Design review of a minibinder against a Lysinibacillus regulatory protein

The target was a regulatory protein from Lysinibacillus, possibly a single domain of it.

Target sequence: MSSNYVNRYLISFNTYMLQPIQHNTKIFTHVIDKHNELIVTRKPLHVLRKSCLSLGTTYEAAKQSAKLFFGNQHKLPIVVAFDYGYPCIFLPTYSPNSIHNIWIGLHAITNIIPTKTGCIITLKNDKEIELPIQYASISKQFVNASMLYKHYMNERKQLSQDAPYHPPF

Starting binder sequence: MKEILKELDNIETVLFVIFNALIDYYSILFKLKEENGNSEEIEKYLKKIKEAAKFLFKILSKIEKIKEEIEKIEQ

Computed backbone of the complex, before any changes:
């Protein structure tokens, strides 16, 4: 399996997981995508922040929005973008500032099962990832991200109930 | 159709409440296993919770698919 190194990567619904990897004194991102796996020469939080900016928001705004829904927590799901009104949500496994934090796309998770040392997450491409994260912890993060998704889907419906705006062109 | 989508949304919410309860029971049983050592009874219930969670994931997936199909019909 050959490694692809890039200095930019834009998160989408094809993005399943952002994993930190040590490369000498730096931390890069191993990306598991629907089509391939690649290495971004930036740390995971940088990839997430850059994606938010490129897609019309900021990580700080997305974090603040999640705080309004959940209150102050260290592990908040983040809406990176809305694609045709559907929120693209990534959930953290540790604090976002942790060098061990893995970002997982809500859309990518098809199963979570416990193991002796942590859990196994099944991704939409049937890839199984074993993590040393307690089953209860990651399952609660999955529920939180799912409830945030439902929240924004309900708000989307309310905005379009009467006479939704559309541009004149 | 809007009524059906609302009912499906309510069912999903209930399923997530149930999922939270399953996670809580798993945590309690896992803690008991660590404190008192493993037993056949504890492993039996841990296995039952694991299987219940698996079915819950399947149900949630089906509900989302149904919601998507209904939304296509409406536009």
């Amino acid at each position: 399996m050959s490694s692809n190194y890039v200095n930019r990567y834009l998160i989408s619904f094809n993005t399943y997981m952002l994993q930190p990897i040590q490369h000498n004194t730096k931390i890069f991102t191993h990306v598991i995508d629907k089509h391939n796996e690649l290495i971004v020469t930036r740390k995971p939080l940088h990839v997430l922040r850059k994606s938010c900016l490129s897609l019309g928001t900021t990580y700080e705004a997305a974090k603040q929005s999640a705080k309004l829904f959940f209150g102050n927590q260290h592990k908040l799901p983040i809406v990176v973008a809305f694609d045709y009104g559907y929120p693209c949500i990534f959930l953290p496994t540790y604090s976002p500032n942790s060098i061990h934090n893995i970002w997982i796309g809500l859309h990518a998770i098809t199963n979570i099962i416990p193991t002796k040392t942590g859990c196994i997450i099944t991704l939409k491409n049937d890839k199984e990832i074993e993590l040393p994260i307690q089953y209860a912890s990651i399952s609660k993060q999955f529920v939180n991200a799912s409830m945030l998704y439902k929240h924004y889907m309900n708000e989307r419906k309310q905005l379009s109930q009467d006479a939704p705006y559309h541009p004149p062109f | 159709m809007k009524e059906i989508l609302k009912e499906l949304d309510n069912i999903e919410t209930v399923l997530f409440v149930i999922f939270n309860a399953l996670i809580d029971y798993y945590s309690i049983l896992f803690k008991l296993k660590e404190e008192n050592g493993n037993s056949e009874e504890i492993e039996k219930y841990l296995k039952k919770i694991k299987e219940a969670a698996k079915f819950l994931f399947k149900i949630l997936s089906k509900i989302e698919k149904i919601k998507e199909e209904i939304e296509k019909i409406e536009q």

All structures and binding effects described here were predicted by computation, and none was measured.

With Phe57Met, the predicted affinity of the binder for the target rose. In the binder's second helix, Phe57 had rested against the target's strand residues Thr110, Asn111 and Ile112, and against Phe142 on a target helix. Methionine gave up Thr110 and kept the others. A flexible nonpolar chain may fit between strand and helix more easily than a rigid ring. This variant became the current lead.

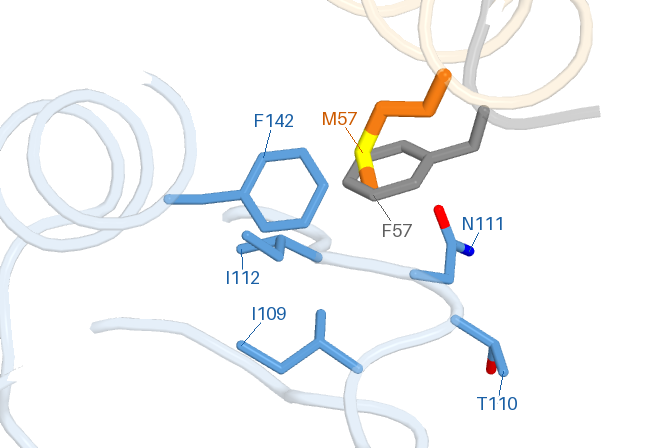
Phe57Met beside target residues Ile109, Thr110, Asn111, Ile112 and Phe142, with the old side chain in gray, the new one in orange and the target's residues in blue. Only one of the repeated predictions is pictured each time, with dashes for its possible hydrogen bonds; the text follows the consensus of the predictions, so the two can differ.

Ile23Lys was flagged for a large predicted loss of affinity. Ile23, in the binder's first helix, had packed against the target's Ala136, Ser139 and Lys140. The lysine variant could not be placed reliably on the target, so its contacts were unknown. Putting a positive charge into a close-packed site beside Lys140 was a plausible cause, as was losing the compact hydrocarbon side chain. Ile23 stayed.

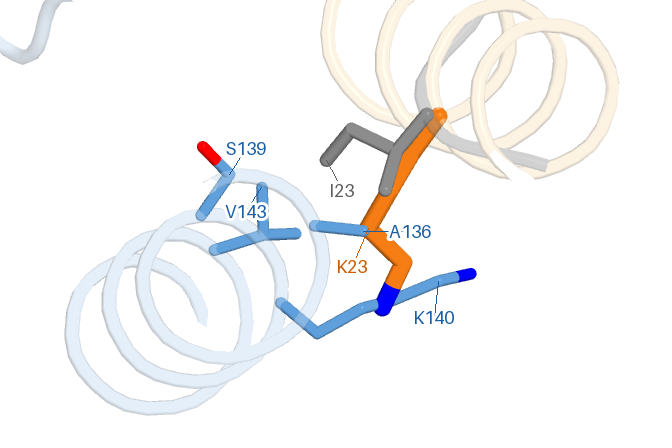
Ile23Lys, laid onto the earlier design's pose, with target residues Ala136, Ser139, Lys140 and Val143.

Built into the current lead, Glu12Thr loosened modelled binding. Glu12, in the first helix, had both lain against the target's Lys150 and formed a salt bridge with it. Threonine made only a hydrogen bond to that lysine. A short, neutral side chain apparently could not replace the reach and charge of glutamate, and the mutation was dropped.

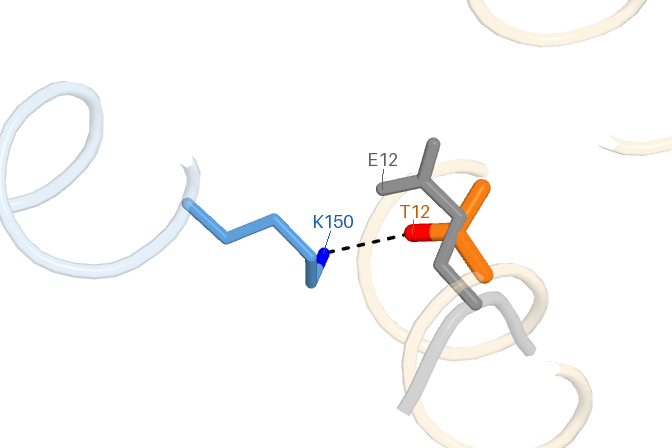
Glu12Thr and the target's Lys150.

Should Phe30Gln + Met57Ile be adopted, the prediction was that the target would be held more weakly. The binder's Phe30 had only grazed Gln134 in a target loop, and glutamine found no lasting partner. Isoleucine at 57 just brushed the target's Thr110, Asn111 and Ile112, and no longer reached Phe142. Its shorter, branched chain may have been unable to fill the space methionine occupied, though the effects of the two mutations could not be separated. Neither was kept.

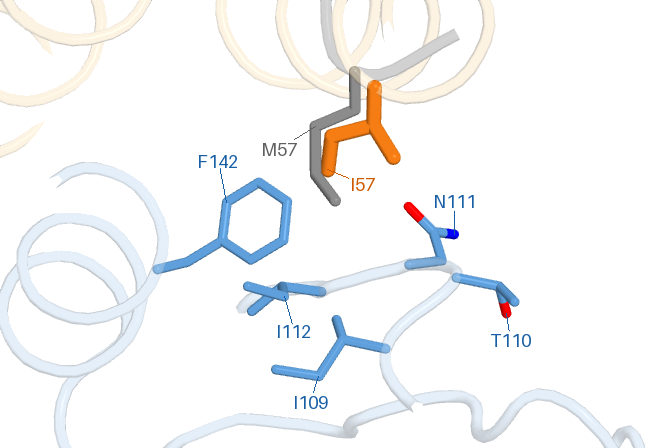
Met57Ile with target residues Ile109, Thr110, Asn111, Ile112 and Phe142.

Asp24Glu + Tyr26Ile was tried next, and modelled binding dropped. Both sites lay in the first helix. Glutamate preserved Asp24's salt bridge to the target's Lys140, while isoleucine kept Tyr26's contact with Tyr135 but exchanged Pro114 for Ala136. Elsewhere, the binder's Phe16 moved from Val143 to Phe142, Phe19 lost Phe142, and Glu12 stopped packing against Lys150. The binder's Asn20 gained Val143, and its Ser61 hydrogen-bonded to the backbone of Thr110. Losing the ring that reached Pro114 was a reasonable suspect, but unproven amid so much rearrangement. The current lead stood.

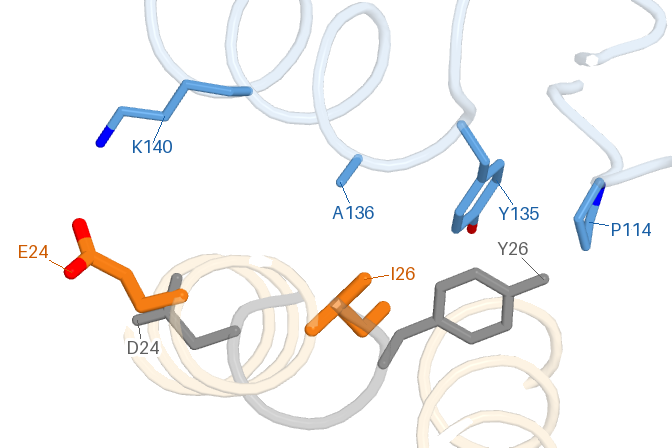
Tyr26Ile and Asp24Glu with target residues Pro114, Tyr135, Ala136 and Lys140.

For Glu12Val, predicted binding deteriorated sharply relative to the current lead. No dependable bound arrangement emerged. Valine is similar in shape to threonine, but can offer the target's Lys150 neither a salt bridge nor a side-chain hydrogen bond. The order at this position, glutamate ahead of threonine and valine far behind, suggested that Lys150 needed a polar partner, preferably a charged one. Glu12 was retained.

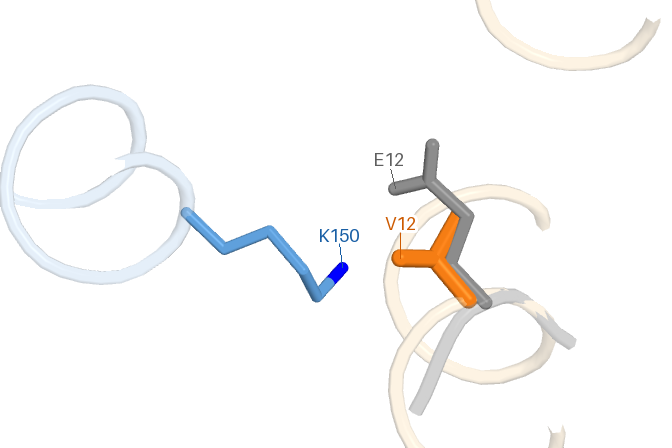
Glu12Val, laid onto the earlier design's pose, next to the target's Lys150.

With Asp9Trp + Phe16Asp, predicted affinity fell steeply. The binder's Asp9 had engaged the target's Lys150 through a salt bridge and a hydrogen bond involving backbone. Phe16, further along the first helix, had covered Val143, Ser146, Met147 and Lys150. The variant removed an acid from a charge pair and put one on a largely nonpolar patch, and its position on the target became uncertain. Either mutation could have been responsible, and both were discarded.

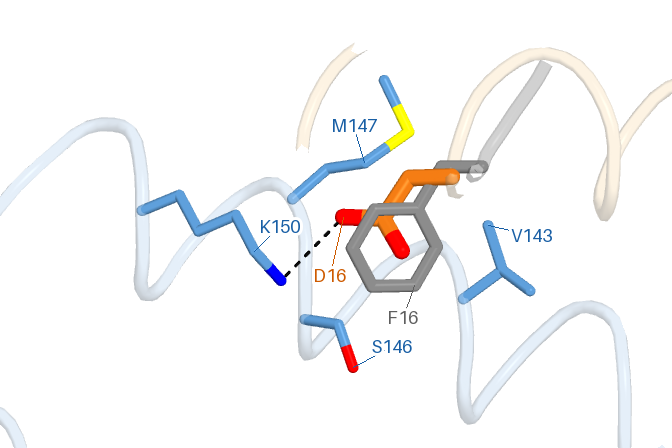
Phe16Asp with target residues Val143, Ser146, Met147 and Lys150.

Ile23Ala + Lys67Arg drew a flag for a major predicted loss of affinity. Again there was no trustworthy complex to inspect. Alanine would leave much of Ile23's space against the target's Ala136, Ser139 and Lys140 empty. Arginine at 67, in the second helix, retained a positive charge that had sat close to the target's Lys150. Together with Ile23Lys, this hinted that position 23 needed nonpolar bulk, although the arginine could have contributed. The pair was not adopted.

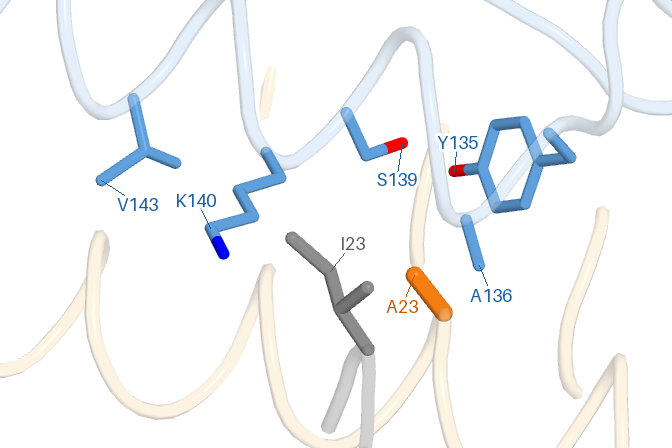
Ile23Ala with target residues Tyr135, Ala136, Ser139, Lys140 and Val143.

Introduced into the current lead, Tyr26Trp tightened predicted binding. Tryptophan packed against the same target residues as tyrosine, Pro114 and Tyr135. Proline and tyrosine rings both pair well with aromatic faces, so the broader indole probably covered them more fully. That reading also fitted the weaker result for the variant containing Tyr26Ile. Trp26 was carried forward alongside Met57.

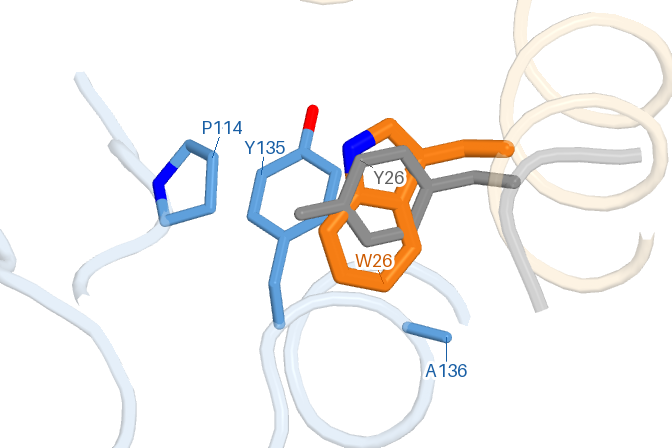
Tyr26Trp with target residues Pro114, Tyr135 and Ala136.

Were Phe16Met + Met57Glu adopted, the target would be held far more weakly, according to the prediction. The variant had no well-defined binding position. Methionine at 16 remained nonpolar but lacked the flat ring that had covered the target's Val143 and Met147. Glutamate at 57 brought a charge to the site beside Ile112 and Phe142, where shedding its water would probably be costly. With both packing sites altered, neither could be blamed alone, and the current lead was unchanged.

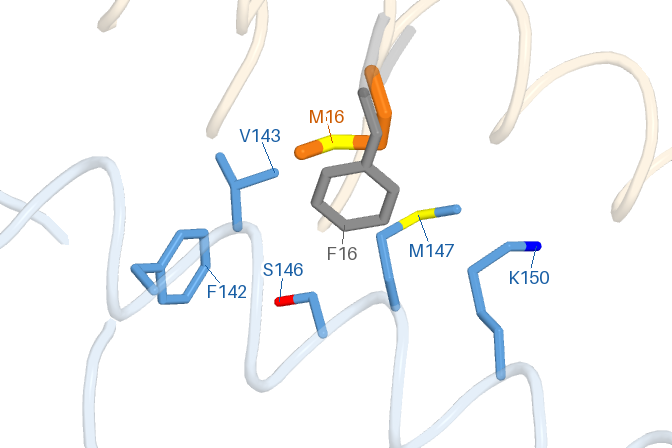
Phe16Met, laid onto the earlier design's pose, with target residues Phe142, Val143, Ser146, Met147 and Lys150.

When Phe19Tyr was tried, modelled binding held about steady. Either ring at this first-helix position packed against the target's Phe142 and Val143, and the binder's Ile23 additionally reached Tyr135 in the variant. The added hydroxyl seemed to be accommodated without finding a hydrogen-bond partner on the target. Phe19 remained in place.

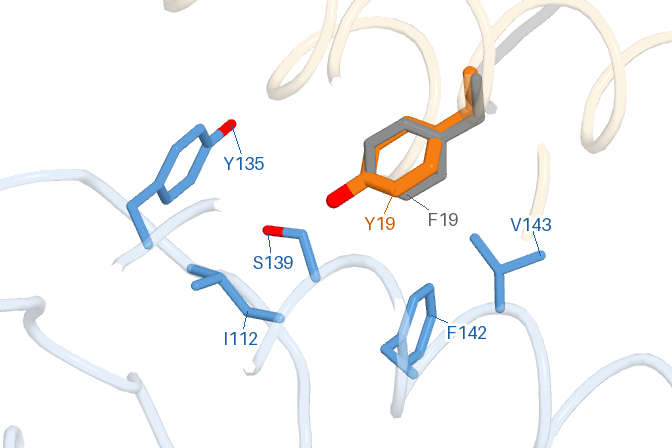
Phe19Tyr with target residues Ile112, Tyr135, Ser139, Phe142 and Val143.

In the case of Glu64Val, predicted binding worsened. Glu64, in the second helix, had made only glancing contact with the target's Tyr149, and valine made no sustained contact at all. The binder's Ile23 gained Tyr135 while its Phe16 lost Val143. These small shifts did not clearly explain the decline. A long polar side chain may suit this edge of the interface better, and valine is also a poorer helix former. The mutation was left out.

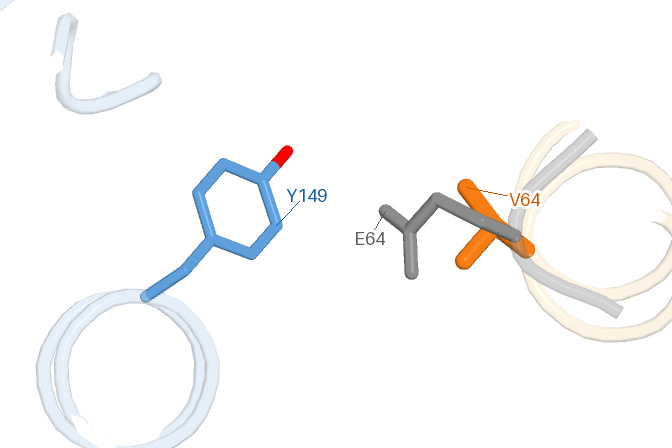
Glu64Val and the target's Tyr149.

With Asn20Ser + Lys50Ala, predicted affinity went up. Serine at 20, in the first helix, gave up asparagine's hydrogen bond to the target's Lys140. Alanine at 50, in the second, still packed against Pro114 as lysine had. Meanwhile the binder's Ile23 gained Tyr135 and its Lys54 gained Asn111. Smaller side chains may have let the helices settle more closely onto the target, although neither mutation was tested alone. The variant became the current lead.

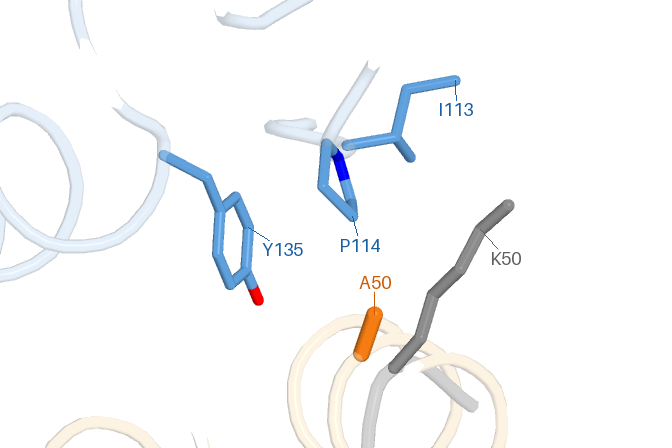
Lys50Ala with target residues Ile113, Pro114 and Tyr135.

Phe19Trp + Ala50Lys was flagged for a large drop in predicted affinity. Tryptophan still met the target's Phe142 and Val143, and the restored lysine still met Pro114. The binder's Met57 picked up Thr110, but Ile23 lost Tyr135, Trp26 lost Ala136, and Lys54 lost Asn111. The contacts gained in the previous variant thus disappeared, consistent with extra bulk holding the helices away. How much was due to tryptophan and how much to lysine remained open. Phe19 and Ala50 were kept.

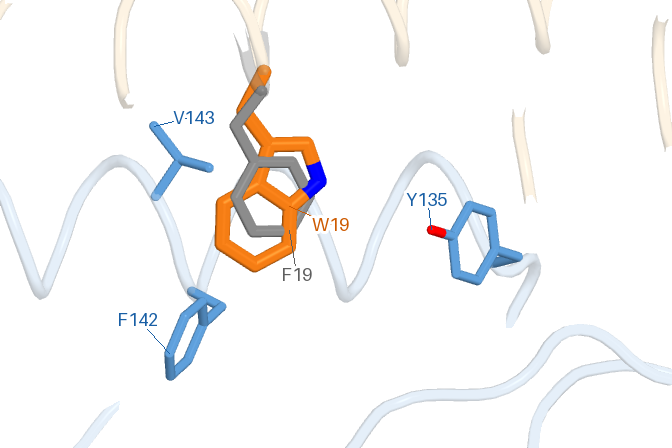
Phe19Trp with target residues Tyr135, Phe142 and Val143.

Placed in the current lead, Phe16Asn greatly loosened modelled binding. Phenylalanine had spanned the target's Val143, Ser146, Met147 and Lys150, whereas asparagine touched only Met147. The binder shifted on the target, breaking the salt bridge between its Glu12 and Lys150 and moving its Lys67 away from that lysine. This single mutation suggested that the ring both covered a nonpolar patch and positioned the neighbouring charge pair, in agreement with the earlier variants carrying aspartate or methionine here. Phe16 stayed.

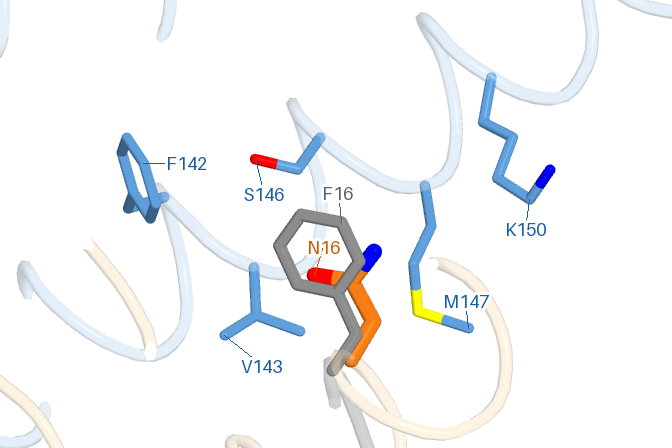
Phe16Asn with target residues Phe142, Val143, Ser146, Met147 and Lys150.

If Glu64Arg were adopted, the target would be expected to be held about as tightly as before. Arginine lay against the target's Tyr149, which glutamate had only skimmed. The binder's Thr13 gained a hydrogen bond to Lys150, and its Phe16 lost Val143. Since reversing the charge was tolerated and valine was not, length or helix compatibility seemed to matter more here than the sign of the charge. The current lead kept Glu64.

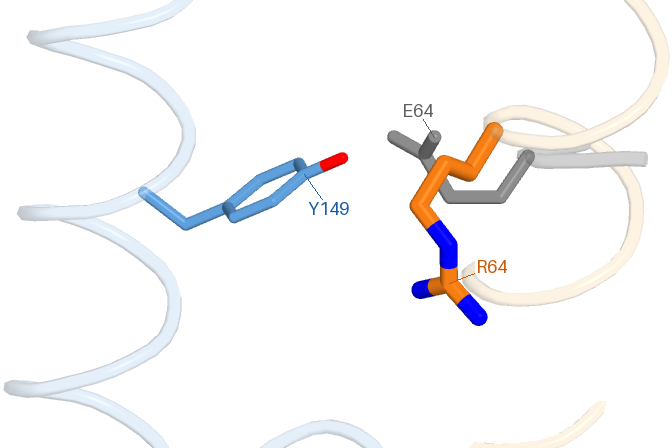
Glu64Arg and the target's Tyr149.

Asp9Glu + Ile23Gln was tried, and modelled binding dropped severely. The prediction did not settle on a credible complex. Glutamate at 9 preserved the charge facing the target's Lys150 while lengthening the side chain. Glutamine at 23 put a polar amide where isoleucine had fitted against Tyr135, Ala136, Ser139 and Lys140. Every replacement of Ile23 had accompanied a large predicted loss, making it the likelier cause, but Asp9Glu was not cleared. Neither mutation went forward.

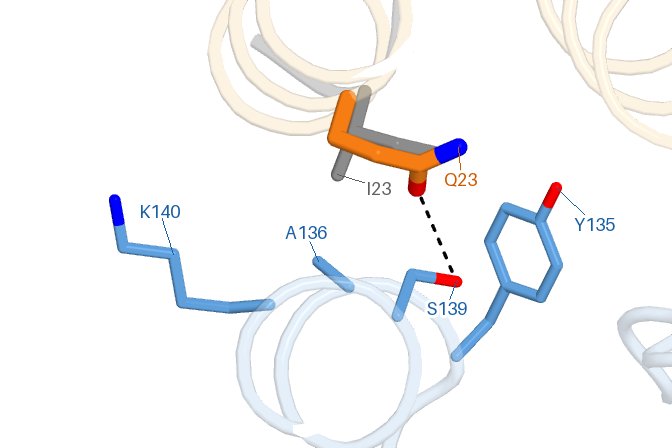
Ile23Gln with target residues Tyr135, Ala136, Ser139 and Lys140.

For Lys54Gln + Glu68Lys, predicted binding improved over the current lead. Both sites were in the second helix. Glutamine kept lysine's packing against the target's Asn111. Glu68 had lacked a regular partner, and lysine there lightly touched Tyr149. The binder's Glu64 also gained a hydrogen bond to Tyr149, while its Phe16 lost Val143. Lys68, about one helical turn from Glu64, may have helped orient that glutamate, but the gain could not be assigned to either mutation. Both were kept.

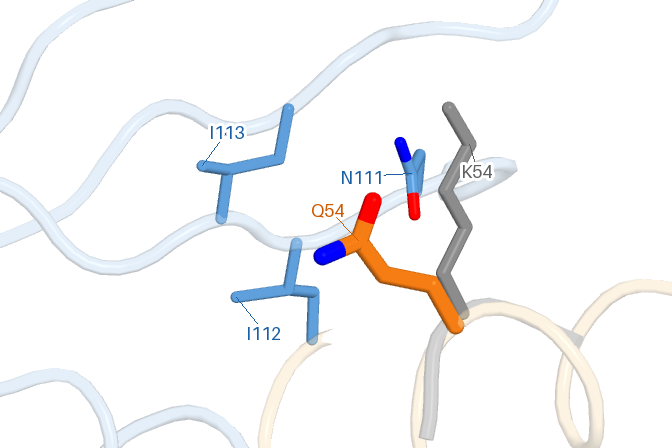
Lys54Gln with target residues Asn111, Ile112 and Ile113.

That variant was the best design overall, predicted to bind far better than the start and with a confidently modelled interface. It carried Asn20Ser + Tyr26Trp + Lys50Ala + Lys54Gln + Phe57Met + Glu68Lys.

Final binder sequence: MKEILKELDNIETVLFVIFSALIDYWSILFKLKEENGNSEEIEKYLKKIAEAAQFLMKILSKIEKIKKEIEKIEQ

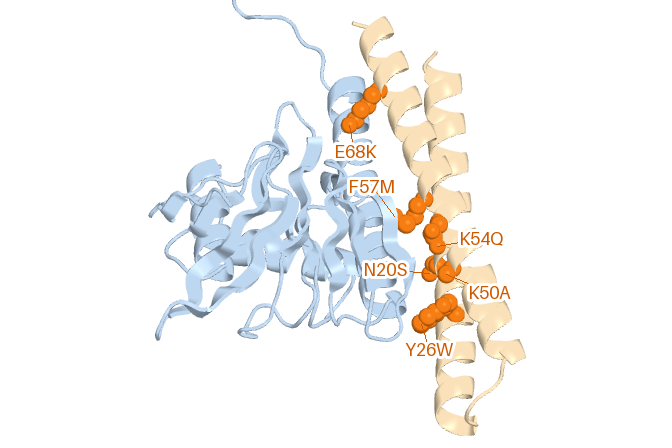
The whole final complex, with the target in pale blue, the binder in pale orange and the side chains that differ from the start as orange spheres.

The predictions favored a nonpolar ridge on the binder's first helix, laid along the target's helical surface. It ran from Phe16 against Ser146, Met147 and Lys150, through Phe19 against Ser139, Phe142 and Val143, to Ile23 against Tyr135, Ala136 and Ser139. Tyrosine was tolerated at 19. Beyond these, the target's Pro114 and Tyr135 were best served by a broad aromatic at 26, with the binder's Phe30 resting on Gln134. At the other end, the predictions favored acids facing Lys150, clearly so for Glu12 and less certainly for Asp9, which was never changed alone.

On the second helix, they favored flexible, nonpolar Met57 between the target's Ile112 and Phe142, and a long polar residue at 64 beside Tyr149. Small residues at binder positions 20 and 50 were supported only as a pair, as were Gln54 and Lys68. In the final model the binder's Glu71 also formed a hydrogen bond to Tyr86 and a salt bridge to Lys157, though it was never varied, and its Lys67 remained close to the like-charged Lys150.

The predictions argued most directly against a small polar residue at 16, lysine at 23, loss of the acid at 12 and valine at 64. Paired mutations added caution about shrinking 23 or making it polar, putting a branched or charged residue at 57, and enlarging 19 and 50 together.